# Reading a minibinder's interface with a Gnk2-homologous domain

A tryptophan sits among leucine and methionine side chains on a helix of the target, a Gnk2-homologous domain-containing protein from Brassicaceae. An 89-residue minibinder starts out against this helix and a hydrophobic patch on the target's strands.

Target sequence: MSLNYLSPILCFVLALSFGYVSAEPSCGGDSLFFRPNSTYDINRRLLLSTLASNVSSRDGFYNVSLGEGTERIYVLGLCIPGTDPKVCSECIQPASDGLLKNCPNQTDSWDWRAANTLCFVRYSNHSFFTQIGLEPTQQEFYDIDVTGDAAEYKRSWEGLMERMIS

Starting binder: MKIKKSDILSASAYLEGDKQIVEAIVKLDDEEPVGVRIIKENNKLSVSISPLMALEIALGKKGDKKRIPLTDEQIENLIELIKRAKDAQ

Computed backbone of the complex, before any changes:
């Protein structure tokens, strides 16, 4: 069977089927550090240790902040829509534990995992709830340029957008 | 593997400046979910696919309310557009 007819999109989907893609935690680069056992660290351990329960009991989304001023921490946990609470918890918990273990004093760290769902965990000393930091550095690509020569693309696209115009 | 309507966990469209955007979260059987983003800008269609995009799409649904869910017919158009991208290679 020849694979010469597979599209880049389908090839990407097939590659994900054979690969268990799991990003390593991002431990804030070399920017800022908190002191061990500081108020920030204590709150960080508290929020991360309870995150799996809080995310899974809230339909896969939980954001919270704790502390004040330079000690204030922002935490977010997320599972994609429709994830069973148990599956969501089993994704978030290892990600949270991994941040605690692998990012011992960085003020801004995140991880994502693929475990029968996709989940995301981040803590930071700055609010990031409007943007989770994945957009510019974490996007995989299969961009297909279909400009001008694909009347079927244009027709299908117009069908998708018809509702927004009317 | 074919993409069926039931494989689309969510699908919505919105405008961002001059960009017309359609986003979807797709889950095929035992595979990990991916996000699909289709952008029309300056008479070009760009298709981006990423597992991390599924997370960004999911977060965006929690915030901005300018998103319009796709109807069943529009989801069929989305699936056809994805299939035609296959044939464009």

All structures and binding changes here come from computational prediction, with nothing measured at the bench.

Initially, the binder's strands meet that tryptophan, target W157. Its first helix lies against target L78, W112 and L118, and its second against target Y153 and L160. Mutations are always in the binder, and each trial starts from the running best and is compared with it.

## The strands and helices

Trial 1 changes I to K at position 25 and L to K at position 78, and is predicted to be very harmful. Binder I25, on strand 2, rests against target P81, while binder L78, on helix 2, grazes target L160. The variant cannot be placed reliably, perhaps because charges suit these hydrophobic positions poorly.

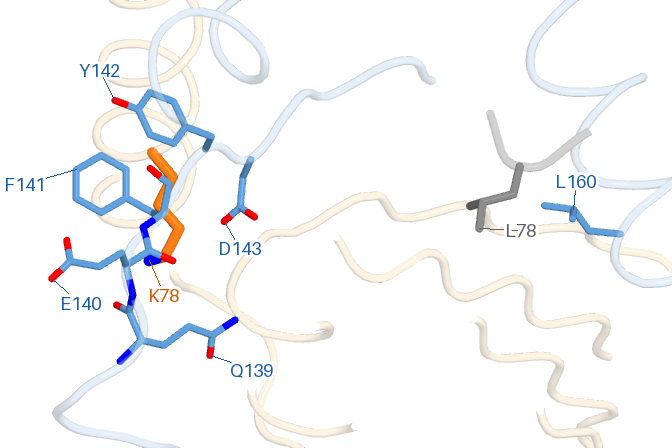
Binder L to K at position 78, overlaid on the earlier pose near target F141 and L160, with the old side chain gray, the new one orange and target residues blue. Only one of the repeated predictions is pictured each time, with dashes for its possible hydrogen bonds; the description keeps to bonds found in a majority of the models.

Trial 2 combines K to F at position 40, E to Q at 56, R to K at 84 and Q to L at 89. It is expected to help greatly and becomes the running best. On helix 1, binder E56 lies near the similarly charged target E135, whereas neutral Q56 meets target I132, plausibly easing repulsion. Binder L89 gains target E140, and binder A88 gains target Y142. Position 40 loses target W157, however, and position 84 trades target E152 and Y153 for a light touch on Y142. No single mutation can take the credit.

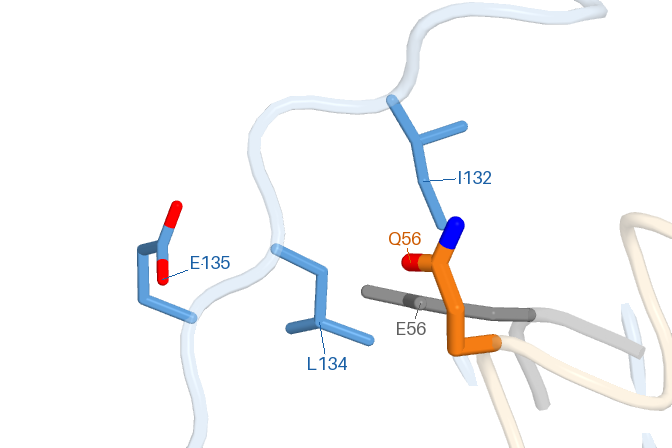
E to Q at position 56, with target I132, L134 and E135.

Trial 3, Y to S at position 14 and A to E at 85, is expected to hurt. Position 14 loses its faint contact with target M164. Position 85, on helix 2, leaves target Y142 for I9 and L10 as the binder shifts, suggesting that a carboxylate fits poorly in the alanine's place.

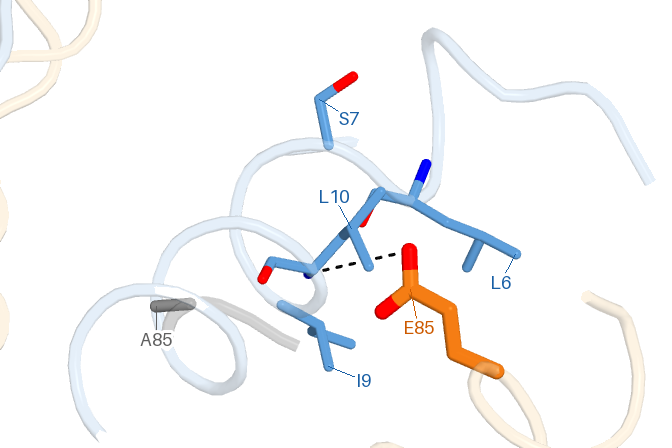
A to E at position 85 near target I9 and L10, with the old binder overlaid on the new pose.

## Helix 1 and the target's strands

In trial 4, I to N at position 49 and A to W at 58 are predicted to be very harmful. Beforehand, binder I49 shares a backbone hydrogen bond with target E140, and binder A58 sits against target L78. No dependable pose remains, possibly because the space at 58 cannot hold tryptophan.

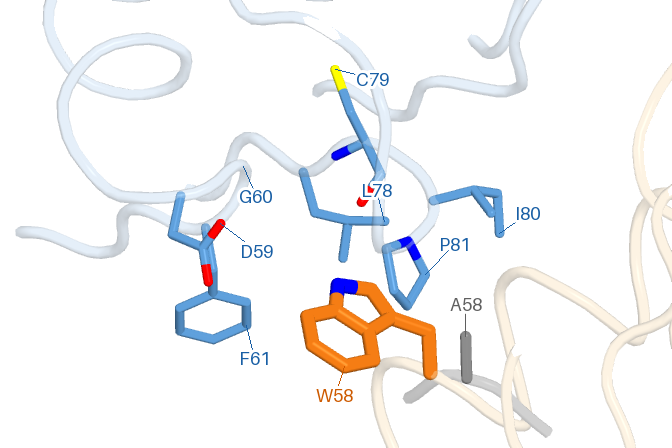
A to W at position 58, with target F61, L78 and I80.

Trial 5 makes S to N at position 46, A to M at 54, L to V at 55 and L to F at 89. The set is expected to hurt badly, and its pose is uncertain. In the running best, binder S46 hydrogen-bonds to target D143, and binder L55 nestles among target W112, L118, C119 and F120. Valine may fall short of that patch, and methionine may crowd it.

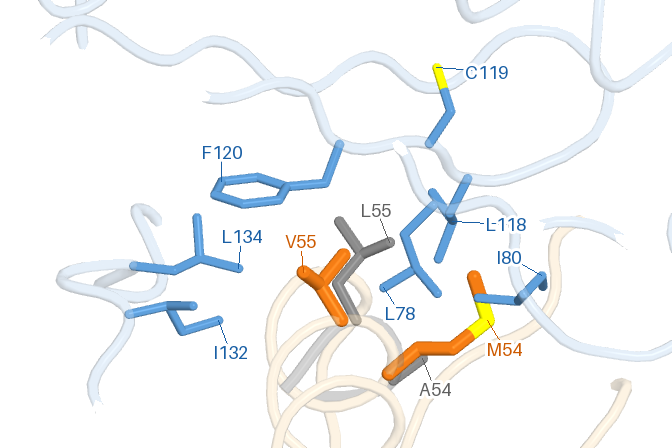
L to V at position 55 and A to M at 54, overlaid on the earlier pose near target I80, L118 and F120.

Trial 6 pairs A to K at position 58 with A to G at 88, a combination predicted to be severely harmful. The alanines touch target L78 and Y142 respectively, and the variant has no trustworthy placement. Lysine may push charge into a hydrophobic spot, while glycine may loosen helix 2.

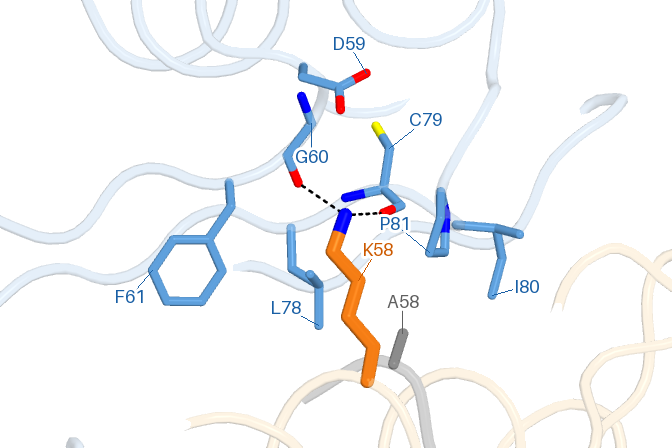
A to K at position 58, with target F61, L78 and I80.

## Around the target's tryptophan helix

Trial 7 brings Q to M at position 20, N to E at 77, E to Y at 80 and L to I at 81. These are predicted to be harmless but bring no gain, so the running best stays. Position 20 extends its reach from target M161 to W157, L160 and M164, and binder Y80 leans on target Y153. Position 77 loses its hydrogen bond to target S156, which may offset the added packing.

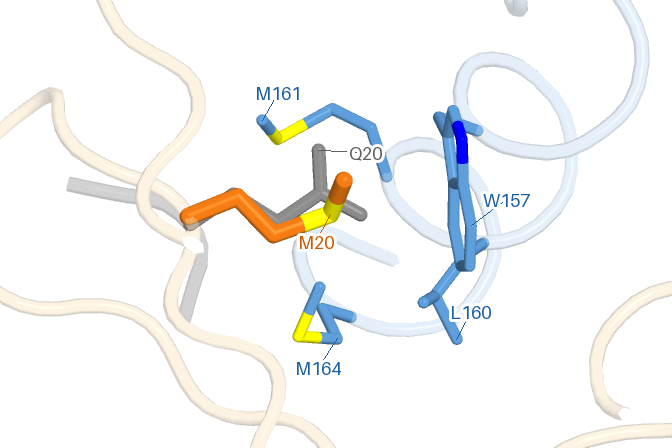
Q to M at position 20, with target W157, L160, M161 and M164.

With L to S at position 9 and Y to F at 14, trial 8 is expected to hurt greatly. Both lie on strand 1, where binder L9 only skims target I80 and P81, and binder Y14 skims target M164. Such slight contacts do not explain why the variant lacks a reliable pose.

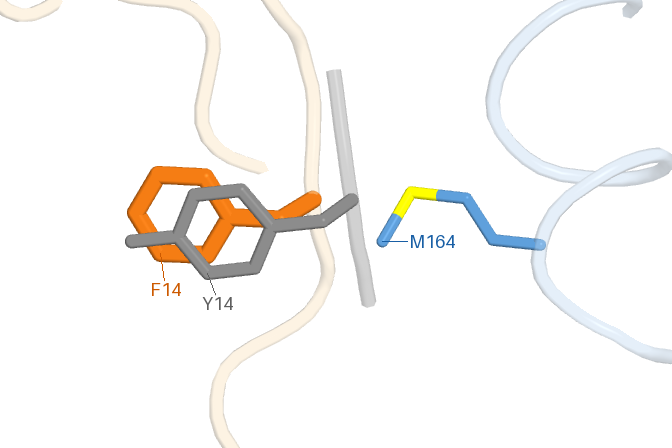
Y to F at position 14, with target M164.

## Strand 4 and helix 1

Trial 9 introduces S to Y at position 46, L to F at 55, A to L at 88 and L to R at 89, and is predicted to be very harmful. It replaces the serine bonded to target D143, the leucine on the hydrophobic patch and the residues touching target Y142 and E140. Larger side chains may overfill these sites, though there is no credible pose to confirm it.

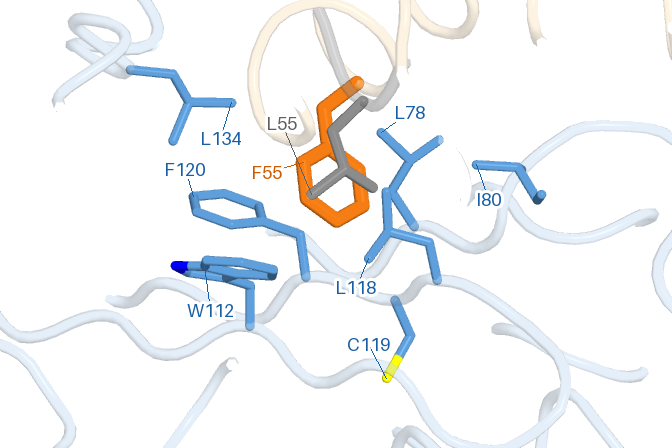
L to F at position 55, with target W112, L118, C119 and F120.

In trial 10, L to K at position 45 and G to I at 63 are predicted to be helpful, and both join the running best. Position 45, on strand 4, keeps its backbone hydrogen bond with target I144 and now also packs against it. Binder I63 supplies a side chain that reaches target T130. Its neighbor K62 gains a salt bridge and a hydrogen bond to target D59. Together these may outweigh the contact lost between binder A88 and target Y142.

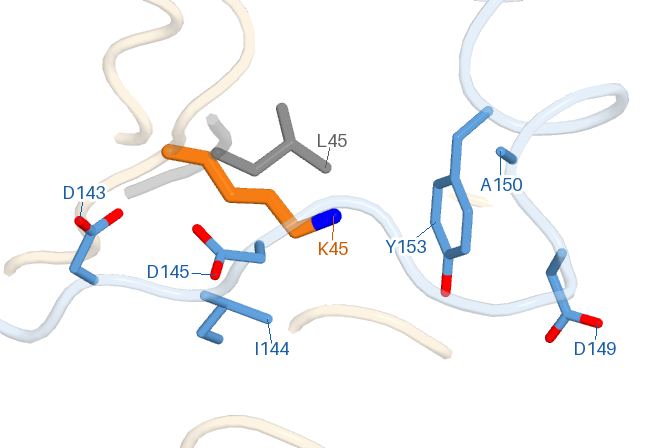
L to K at position 45, with target D143, I144 and D145.

Trial 11 changes L to K at position 52 and K to R at 62. The pair is expected to help and is carried forward. Position 52 retains target W112 but releases L134 and P136. Binder R62 keeps the lysine's bonds to target D59 and its packing against F61. Arginine's flat, charged group may suit that acid and ring better, but the contacts alone do not explain the gain.

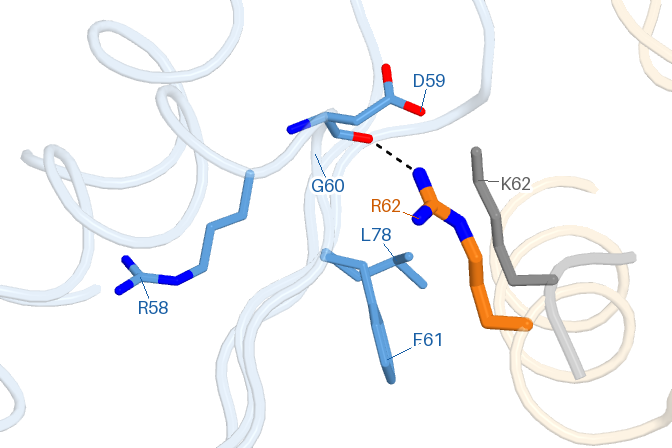
K to R at position 62, with target D59 and F61.

Trial 12, K to I at position 45 and S to R at 48, is expected to make little difference and is not kept. Binder K45 by now only brushes target Y153 and W157, whereas I45 restores the backbone bond to target I144 and packs against I144, V146 and Y153. Position 48 presses closer to target F141. More contacts need not mean better predicted binding.

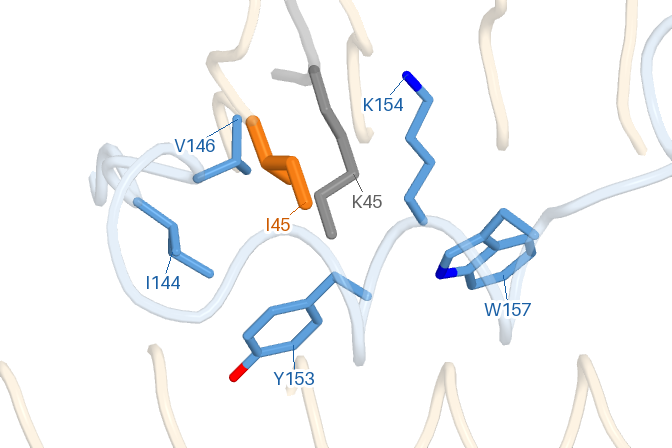
K to I at position 45, with target I144, V146 and Y153.

Trial 13 makes A to P at position 54, A to S at 58, R to P at 62 and A to S at 88. These are predicted to be highly harmful, and the binder's placement becomes unclear. The arginine that pairs with target D59 is gone, and two prolines, lacking backbone amide hydrogens, probably disrupt helix 1.

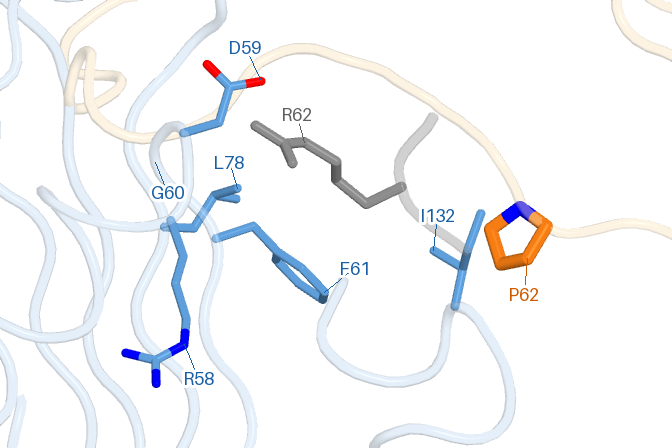
R to P at position 62, overlaid on the earlier pose near target D59 and F61.

In trial 14, S to R at position 48 and L to S at 59 are expected to hurt badly. Binder L59 lightly touches target F61, L76 and L78, while S59 meets only F61. The binder shifts, losing contacts with target I80, P81 and A114. Since R48 is tolerated in trial 12, albeit in different company, losing the hydrophobic leucine is the likelier cause.

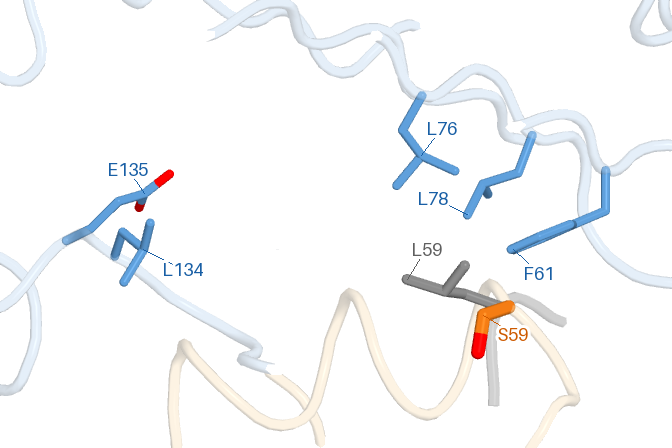
L to S at position 59, with target F61, L76 and L78.

## The face of the binder's sheet

Trial 15 combines Q to L at position 20, N to D at 43, S to T at 46 and S to E at 48, and is predicted to be harmful. Position 20 moves from target M161 to W157, and the others make little or no contact. Binder E48 grazes target E140, so charge repulsion may contribute.

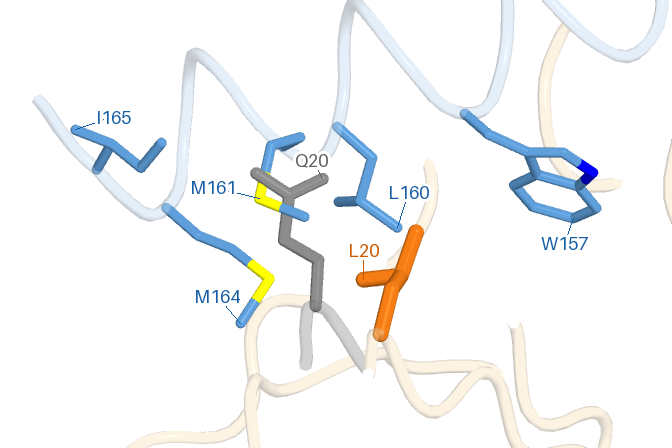
Q to L at position 20, with target W157 and M161.

With I to R at position 38 and R to K at 62, trial 16 is expected to hurt. Binder I38 lies against target W157, but R38 merely brushes Y153 in a shifted pose. Position 62 keeps its salt bridge to target D59 and loses the hydrogen bond to that residue's backbone. Either loss could matter.

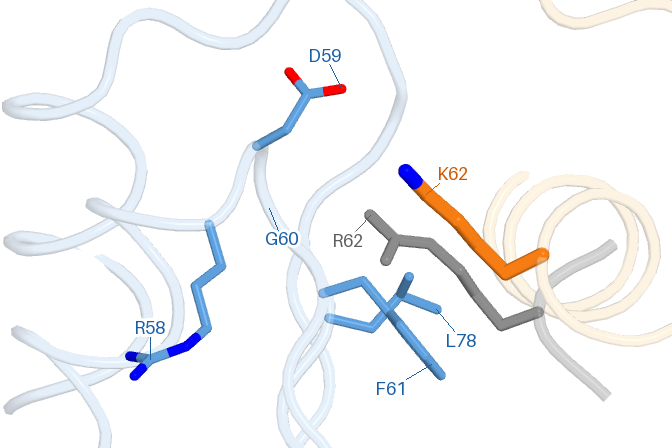
R to K at position 62, with target D59 and F61.

Trial 17, L to I at position 15 and A to I at 88, is predicted to be neutral and is not carried forward. Although the pose shifts, both sites stay peripheral, with binder I15 just reaching target I165 and binder I88 just reaching target I144.

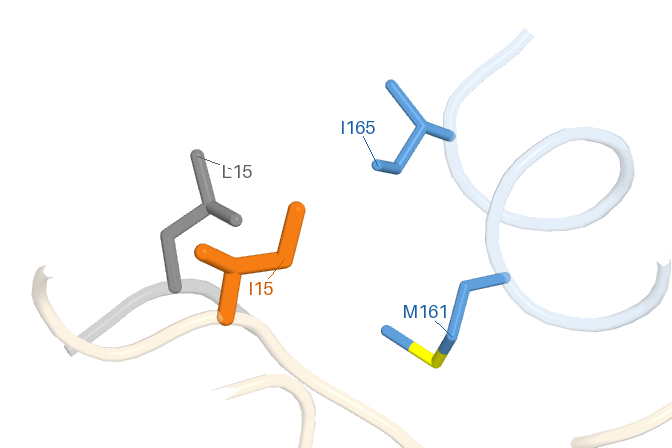
L to I at position 15, with target M161 and I165.

## The whole interface

The overall best comes from trial 11. It carries F40, K45, K52, Q56, R62, I63, K84 and L89, and is predicted to bind far better than the start, with a confidently modelled interface.

Final binder: MKIKKSDILSASAYLEGDKQIVEAIVKLDDEEPVGVRIIFENNKKSVSISPKMALQIALGKRIDKKRIPLTDEQIENLIELIKKAKDAL

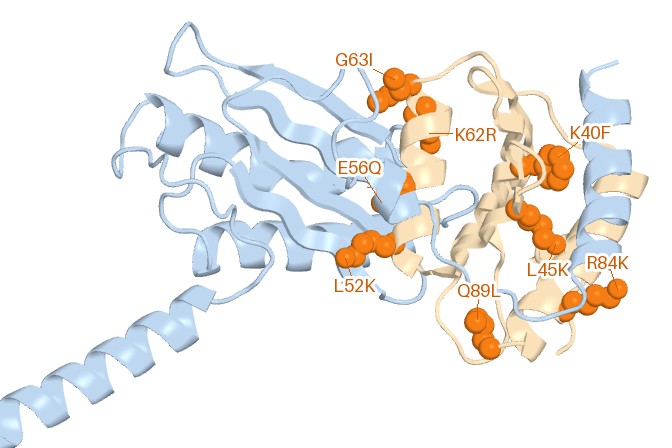
The final complex, with the target pale blue, the binder pale orange and side chains that differ from the start as orange spheres.

The predictions favor hydrophobic cover on two target surfaces. Binder V22 and I38 meet target W157, while binder P33, P51, L55 and A58 cover the patch around target L78, I80, W112 and L118, with binder I25 on nearby target P81. Along helix 1, the favored design has neutral glutamine at 56, isoleucine at 63, and arginine at 62 to engage target D59 and F61.

Because every trial changes several residues, advice on single positions remains an inference. The predictions lean toward keeping alanine at 58 and leucine at 55 and 59. They lean against prolines at 54 and 62, charges at 25, 38 or 85, and acidic side chains beside target E135 or E140.